# Side-chain recognition between a minibinder and a Polaromonas DUF2867 protein

The starting design was a helical minibinder of 75 residues, set against a largely helical surface of a DUF2867 domain-containing protein from an unclassified Polaromonas. No measurements enter this account; every structure and outcome was computed.

Target sequence: MVQSVPIPAACPLATTQHNADFADAYQVLVPASALTATEIYRAITRRTPAWVEKLMWLRNRVVQPFGLKNLGAMSAVREGEALPGQRMGLFEVVSSNAHELILQDDDKHLVARLSVLKETHDGTHDKLTLSTVVHIHNTLGRTYMFFVGPAHKVIAPAVMRRAPQAVAASLRESGP

Starting design: SEEEEERELAAVFLAFFDALEKGKANGISKKTLLYAHKKFKEGANDPNVQKMIKSPKLRKAIQKKMKKAKKAINA

Folding the sequences together gives this model.
């Protein structure tokens, strides 16, 4: 069950949320595993539902006249190390360790930062939190977020609802 | 499930048109709102979206919000 929660104190985004134009977090339990936060993110995005891809197609068509980047497909996540500055699906990597992946989309109109944080819950489950913080730089960024914010509040929990199954599937595929 | 995906996609369109209805109060220009309304309407009527949102009840709700948003933009 996906829950709306405060951004975890362990997440670096927690320190900037008080002056953010938009901030939220969604949390779900996933099967306990040795998977890193980056591996979990790849598992989720690799299994992106068709309706999410349709929304990204629509979003890209809407944002063209505003000069915002075409972000491509959410499922276009490459294997390999998650090094700072590398593109990972819709976003670029800010930092990565075994427990947390921080991504951003940074441009002159706004910066959006995401955190995928994995924490131990108990012996059978890990607690996965997707946190989002947006800082708007100008009126065009505010206009963009006016439209994207409502969509995000539907998309983020929908993606998180699929995370347990994505993790489980990834574990089966990486087995002996 | 197909029903869950249908509800999720419909919810996004409802949220878009609800936002458009409130756009002038949030400082968004009429020109921008009319452009966005046109694009979200094209999206809602896209054949592939229509194949995913089959429920007459959901389709009617989207059309109602779409018309209400257009009226609010032009008010």
């Amino acid at each position: 069950m996906v829950q709306s929660v405060p951004i975890p104190a362990a997440c670096p985004l927690a320190t900037t949320q008080h002056n953010a134009d938009f901030a939220d977090a969604y949390q779900v339990l996933v099967p306990a595993s040795a998977l890193t936060a980056t591996e979990i993110y790849r598992a989720i995005t690799r299994r992106t539902p068709a309706w999410v891809e349709k929304l990204m197609w629509l979003r890209n068509r809407v944002v063209q006249p505003f000069g915002l980047k075409n972000l491509g497909a959410m499922s276009a996540v490459r294997e390999g190390e998650a090094l700072p500055g590398q593109r990972m699906g819709l976003f670029e990597v800010v930092s990565s360790n075994a427990h947390e992946l921080i991504l951003q989309d940074d441009d002159k109109h706004l910066v959006a930062r995401l955190s995928v944080l994995k924490e131990t819950h108990d012996g059978t489950h890990d607690k996965l939190t997707l946190s989002t913080v947006v800082h708007i730089h100008n009126t065009l960024g505010r206009t963009y977020m006016f439209f994207v914010g409502p969509a995000h509040k539907v998309i983020a929990p929908a993606v998180m609802r699929r995370a347990p199954q994505a993790v489980a599937a990834s574990l089966r595929e990486s087995g002996p | 499930s197909e029903e869950e995906e249908e509800r999720e996609l419909a919810a996004v369109f409802l949220a878009f048109f609800d936002a458009l209805e409130k756009g002038k109060a949030n400082g968004i220009s009429k020109k921008t709102l009319l452009y966005a309304h046109k694009k979200f309407k094209e999206g809602a009527n896209d054949p592939n979206v229509q194949k995913m949102i089959k429920s007459p009840k959901l389709r009617k709700a989207i059309q109602k919000k779409m018309k209400k948003a257009k009226k609010a933009i032009n008010a």

The binder's first helix supplied most of the interface. Its Glu4 and Glu8 formed salt bridges with target Arg161, and Glu8 also paired with Arg162. A nonpolar stripe from binder Leu9 to Leu20 covered target Trp51, Leu55, Leu58, Phe146, Phe147, Pro150, Ala151 and Val154. The second helix lay against target Val62, Pro65, Phe66 and Phe147, while the third reached Trp51 and Lys54. Each mutant was compared with the parent sequence, meaning the best design at that point.

1. The substitutions Val12→His, Lys39→Phe and Phe40→Leu brought a decline in predicted affinity, and the parent sequence was kept. Binder Val12 had rested on target Leu55 and Val154, Lys39 on Val62, and Phe40 on Phe147. The mutant could not be placed reliably on the target. A polar histidine may suit the aliphatic site poorly, but its effect was not separated from the others.

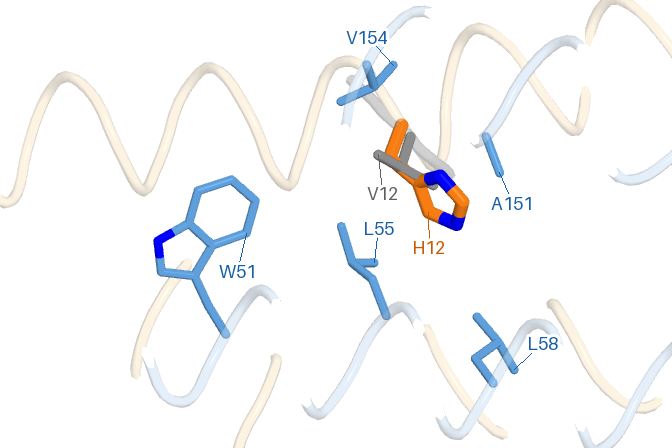
Val12→His, with the old side chain in gray, the new in orange, and target residues including Leu55 and Val154 in blue. These views use one predicted model apiece and draw its polar contacts as dashes; some don't hold up in repeat predictions, and the text doesn't count them.

2. Taken alone, Ala36→Asp was predicted to bind less tightly than the parent sequence and was dropped. The alanine methyl group had touched target Phe147, whereas the mutant gave no dependable model of the complex. The likely penalty was that of stripping water from a carboxylate beside an aromatic ring.

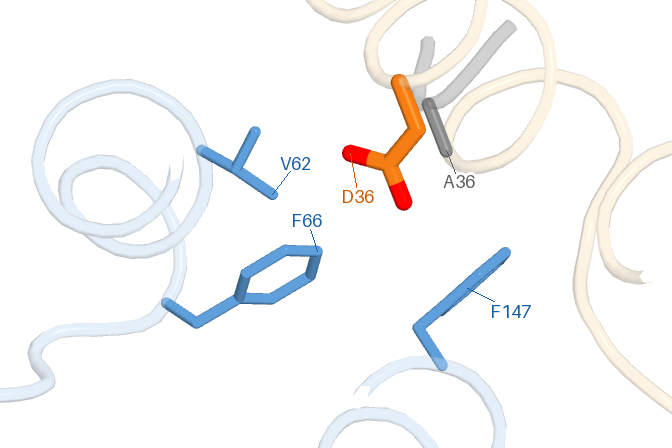
Ala36→Asp with target Val62, Phe66 and Phe147.

3. Upon Ala15→Ile, Tyr35→Asn and Ala36→Leu, the complex was predicted to form far more readily, and this mutant became the parent sequence. Ile15 kept alanine's contact with target Pro150 and added Ala151. Asn35 gave up the tyrosine's contacts with target Pro65 and Phe66. Leu36 remained on target Phe147, now joined by binder Phe16 and Ile28, and binder Glu5 gained a salt bridge to target Arg162. Fuller nonpolar coverage plausibly helped, although this mutant alone could not apportion the credit.

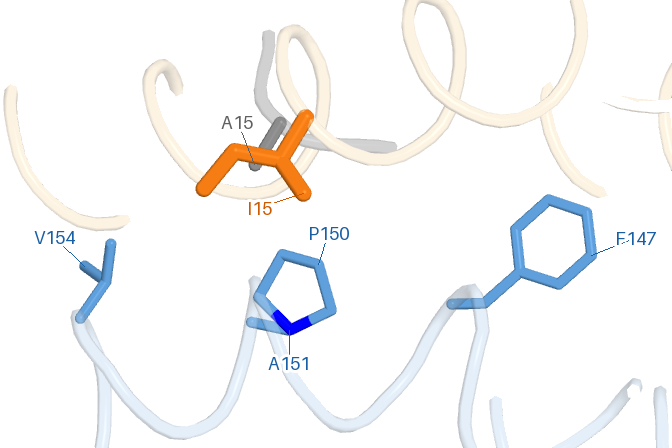
Ala15→Ile with target Phe147, Pro150, Ala151 and Val154.

4. Glu5→Trp lowered the computed affinity and was not retained. The tryptophan still lay against target Trp51 and also reached Pro49, but the salt bridge to Arg162 was gone. Elsewhere, binder Leu36 met target Phe66, and binder Lys39 approached the like charge of target Arg61. The added packing apparently did not repay the poorer electrostatics.

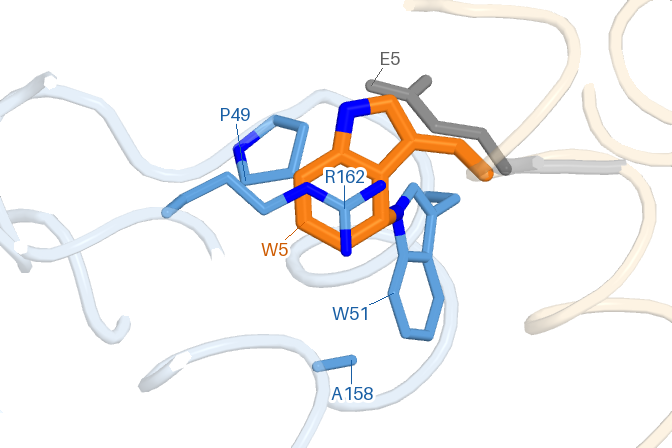
Glu5→Trp with target Pro49, Trp51 and Arg162.

5. The Leu9→Ile mutant was expected to hold the target less tightly, so the parent sequence stood. Leucine had spanned target Trp51 and Leu55, but its isomer reached only Trp51. Binder Phe13 took up contact with Leu55, among other small shifts. Branching nearer the backbone probably left isoleucine the wrong shape to bridge the site.

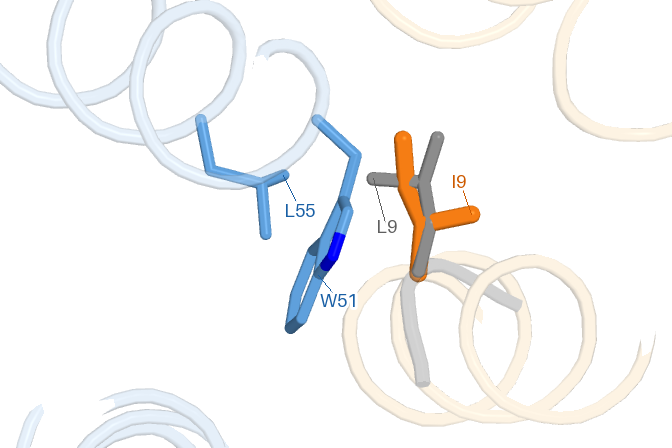
Leu9→Ile with target Trp51 and Leu55.

6. With the reversion Ile15→Ala, the modelled complex formed less readily, and isoleucine stayed. Alanine touched target Pro150 but not Ala151, while binder Phe16 lost target Phe147 and binder Met52 lost target Ala50. This comparison isolated Ile15 as a contributor to the third mutant, presumably because its bulk filled the interface better.

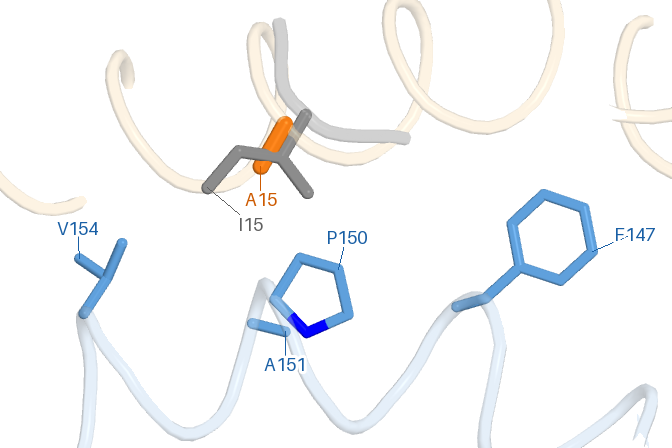
Ile15→Ala with target Phe147, Pro150 and Ala151.

7. Ala19→Lys produced a large rise in predicted affinity and was carried forward. Alanine had contacted target Phe146 and Phe147; lysine kept both and extended to Pro150, although binder Ile15 slipped off target Ala151. No salt bridge appeared. The gain therefore seemed to come from lysine's methylene chain, which can lie along rings while its charged tip stays in water.

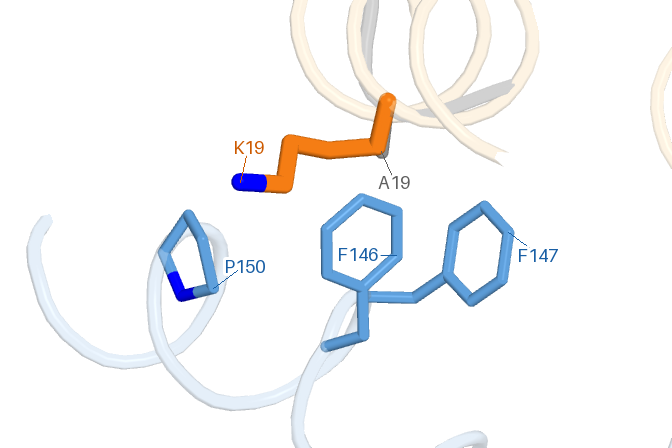
Ala19→Lys with target Phe146, Phe147 and Pro150.

8. By itself, Phe16→Lys was predicted to bind far less tightly and was rejected. The phenyl ring had sat against target Phe147 and Ala151, whereas lysine only grazed Leu55 and Phe147. The surrounding packing also shifted, with binder Phe13 leaving target Leu58 and binder Phe40 leaving target Val62. This position, in the middle of the nonpolar stripe, probably offered a charge too little access to water.

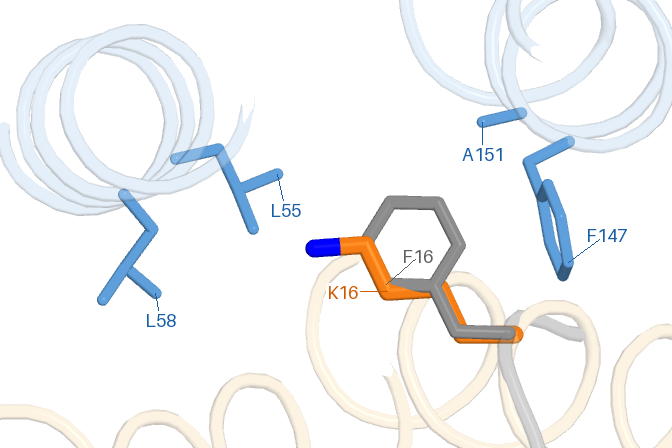
Phe16→Lys with target Leu55, Leu58, Phe147 and Ala151.

9. Upon Leu20→Trp, the complex was computed to form much less readily, and leucine was kept. Both side chains contacted target Phe147, but in the mutant binder Phe40 left that ring and met target Leu58. Salt bridges from binder Glu8 to target Arg162 and from binder Asp46 to target Lys54 were also lost. The large indole may have unsettled the seating of the whole binder.

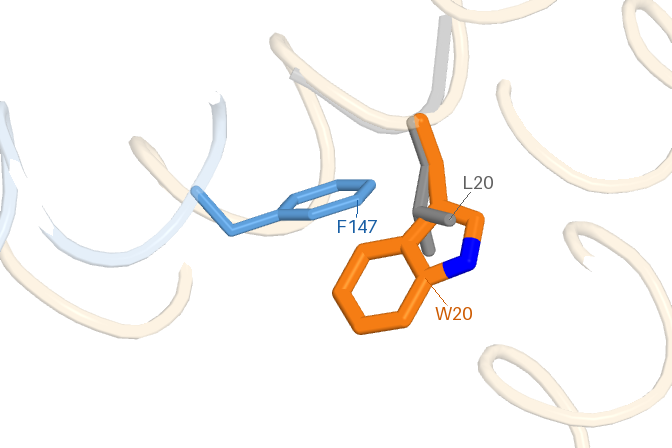
Leu20→Trp with target Phe147.

10. Glu42→Trp left predicted affinity about level with that of the parent sequence, which was retained. A salt bridge to target Arg61 gave way to packing against Trp57, Leu58 and Arg61. The two kinds of interaction appeared to be of similar worth here.

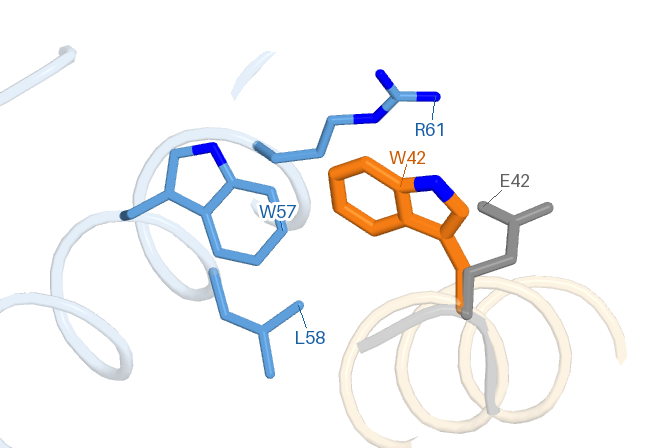
Glu42→Trp with target Trp57, Leu58 and Arg61.

11. Taken together, Lys19→Arg, Ile28→Thr and Glu42→Arg were expected to weaken binding greatly, and none was adopted. Arg19 preserved the lysine's contacts and added a hydrogen bond to the backbone of target Phe146. In the binder's loop, however, Ile28 had covered target Thr143, Phe146 and Phe147, and threonine merely brushed Thr143. Arg42 put a positive charge beside target Arg61 in place of a salt bridge. These last two changes were the likelier causes, though neither was tested alone.

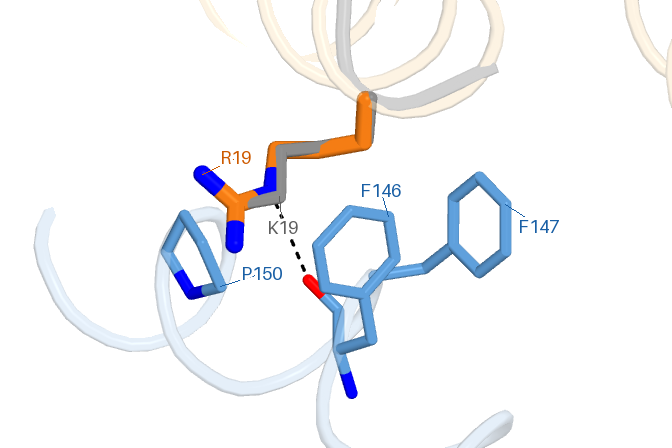
Lys19→Arg with target Phe146, Phe147 and Pro150.

12. After Glu5→Asp, the modelled complex formed about as readily as before, and glutamate remained. The shorter acid kept both the packing against target Trp51 and the salt bridge to Arg162, and added a hydrogen bond to Trp51. Set beside the tryptophan mutant at this position, it suggested that charge mattered more than length.

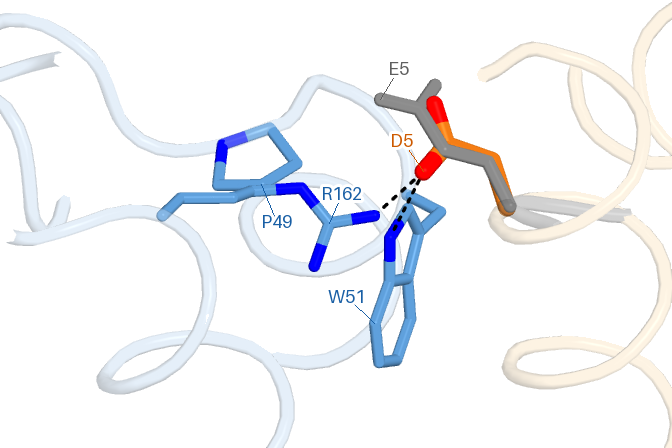
Glu5→Asp with target Pro49, Trp51 and Arg162.

13. Glu8→Phe, Ile15→Phe and Phe40→Ile caused a steep fall in computed affinity and were discarded. Binder Glu8 had engaged target Trp51, Arg161 and Arg162, Ile15 had touched Pro150, and Phe40 had contacted Val62 and Phe147. Lost ion pairs or crowding could have been responsible, but no trustworthy arrangement of the complex emerged to show which.

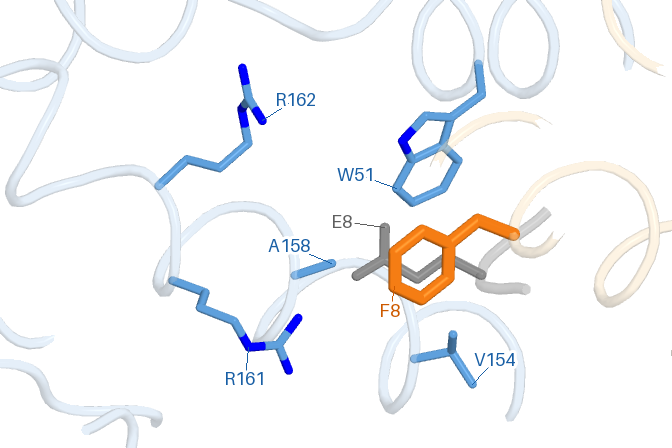
Glu8→Phe with target Trp51, Ala158, Arg161 and Arg162.

14. The single mutant Phe16→Leu was predicted to bind about as tightly as the parent sequence and did not replace it. Leucine maintained contact with target Phe147 while giving up Ala151. Given the result with lysine, the position seemed to need nonpolar bulk, though not necessarily a ring.

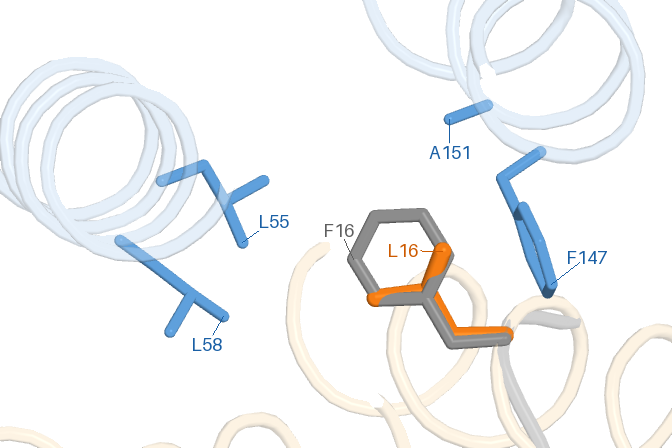
Phe16→Leu with target Leu55, Leu58, Phe147 and Ala151.

15. Upon Asn48→Glu, the complex was predicted to form more readily, and the substitution was kept. In the parent sequence, this third-helix asparagine had scarcely reached target Lys54. Glutamate formed a salt bridge with it, and binder Phe13 gained contact with target Leu55. The complementary charge was the simplest explanation.

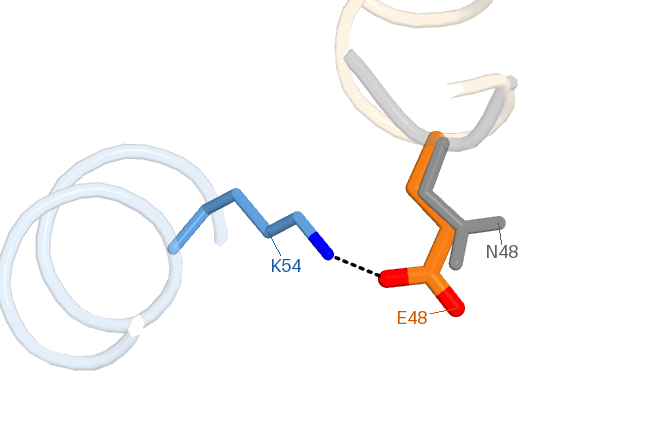
Asn48→Glu with target Lys54.

This last mutant was the best design overall, with predicted binding far stronger than at the start. It carried Ala15→Ile, Ala19→Lys, Tyr35→Asn, Ala36→Leu and Asn48→Glu.

Final design: SEEEEERELAAVFLIFFDKLEKGKANGISKKTLLNLHKKFKEGANDPEVQKMIKSPKLRKAIQKKMKKAKKAINA

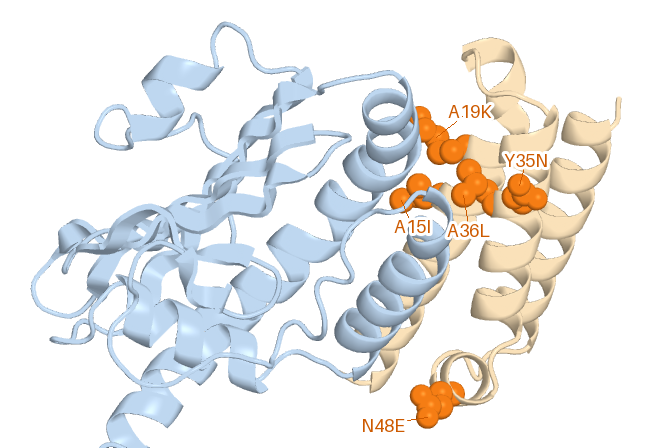
The final complex, with the target in pale blue, the binder in pale orange, and side chains differing from the start as orange spheres.

For this target, the predictions favored a closely fitted nonpolar center flanked by acidic residues. On the binder's first helix they preferred leucine at 9 for target Trp51 and Leu55, isoleucine at 15 for Pro150, phenylalanine or leucine at 16 for Phe147, and lysine's long chain at 19 across Phe146, Phe147 and Pro150. Binder Leu20, Ile28, Leu36 and Phe40 completed the enclosure of target Phe147. On the flanks, the favored choices were either acid at binder position 5 for target Arg162 and glutamate at 48 for target Lys54. Binder Glu4 and Glu8 paired with target Arg161, though neither was tested alone, and position 42 accepted glutamate or tryptophan. The predictions argued against placing charge in the center, as with binder Lys16 or Asp36, and against nonpolar residues that fitted poorly or displaced a useful charge, as with Ile9, Ala15, Trp20 and Trp5.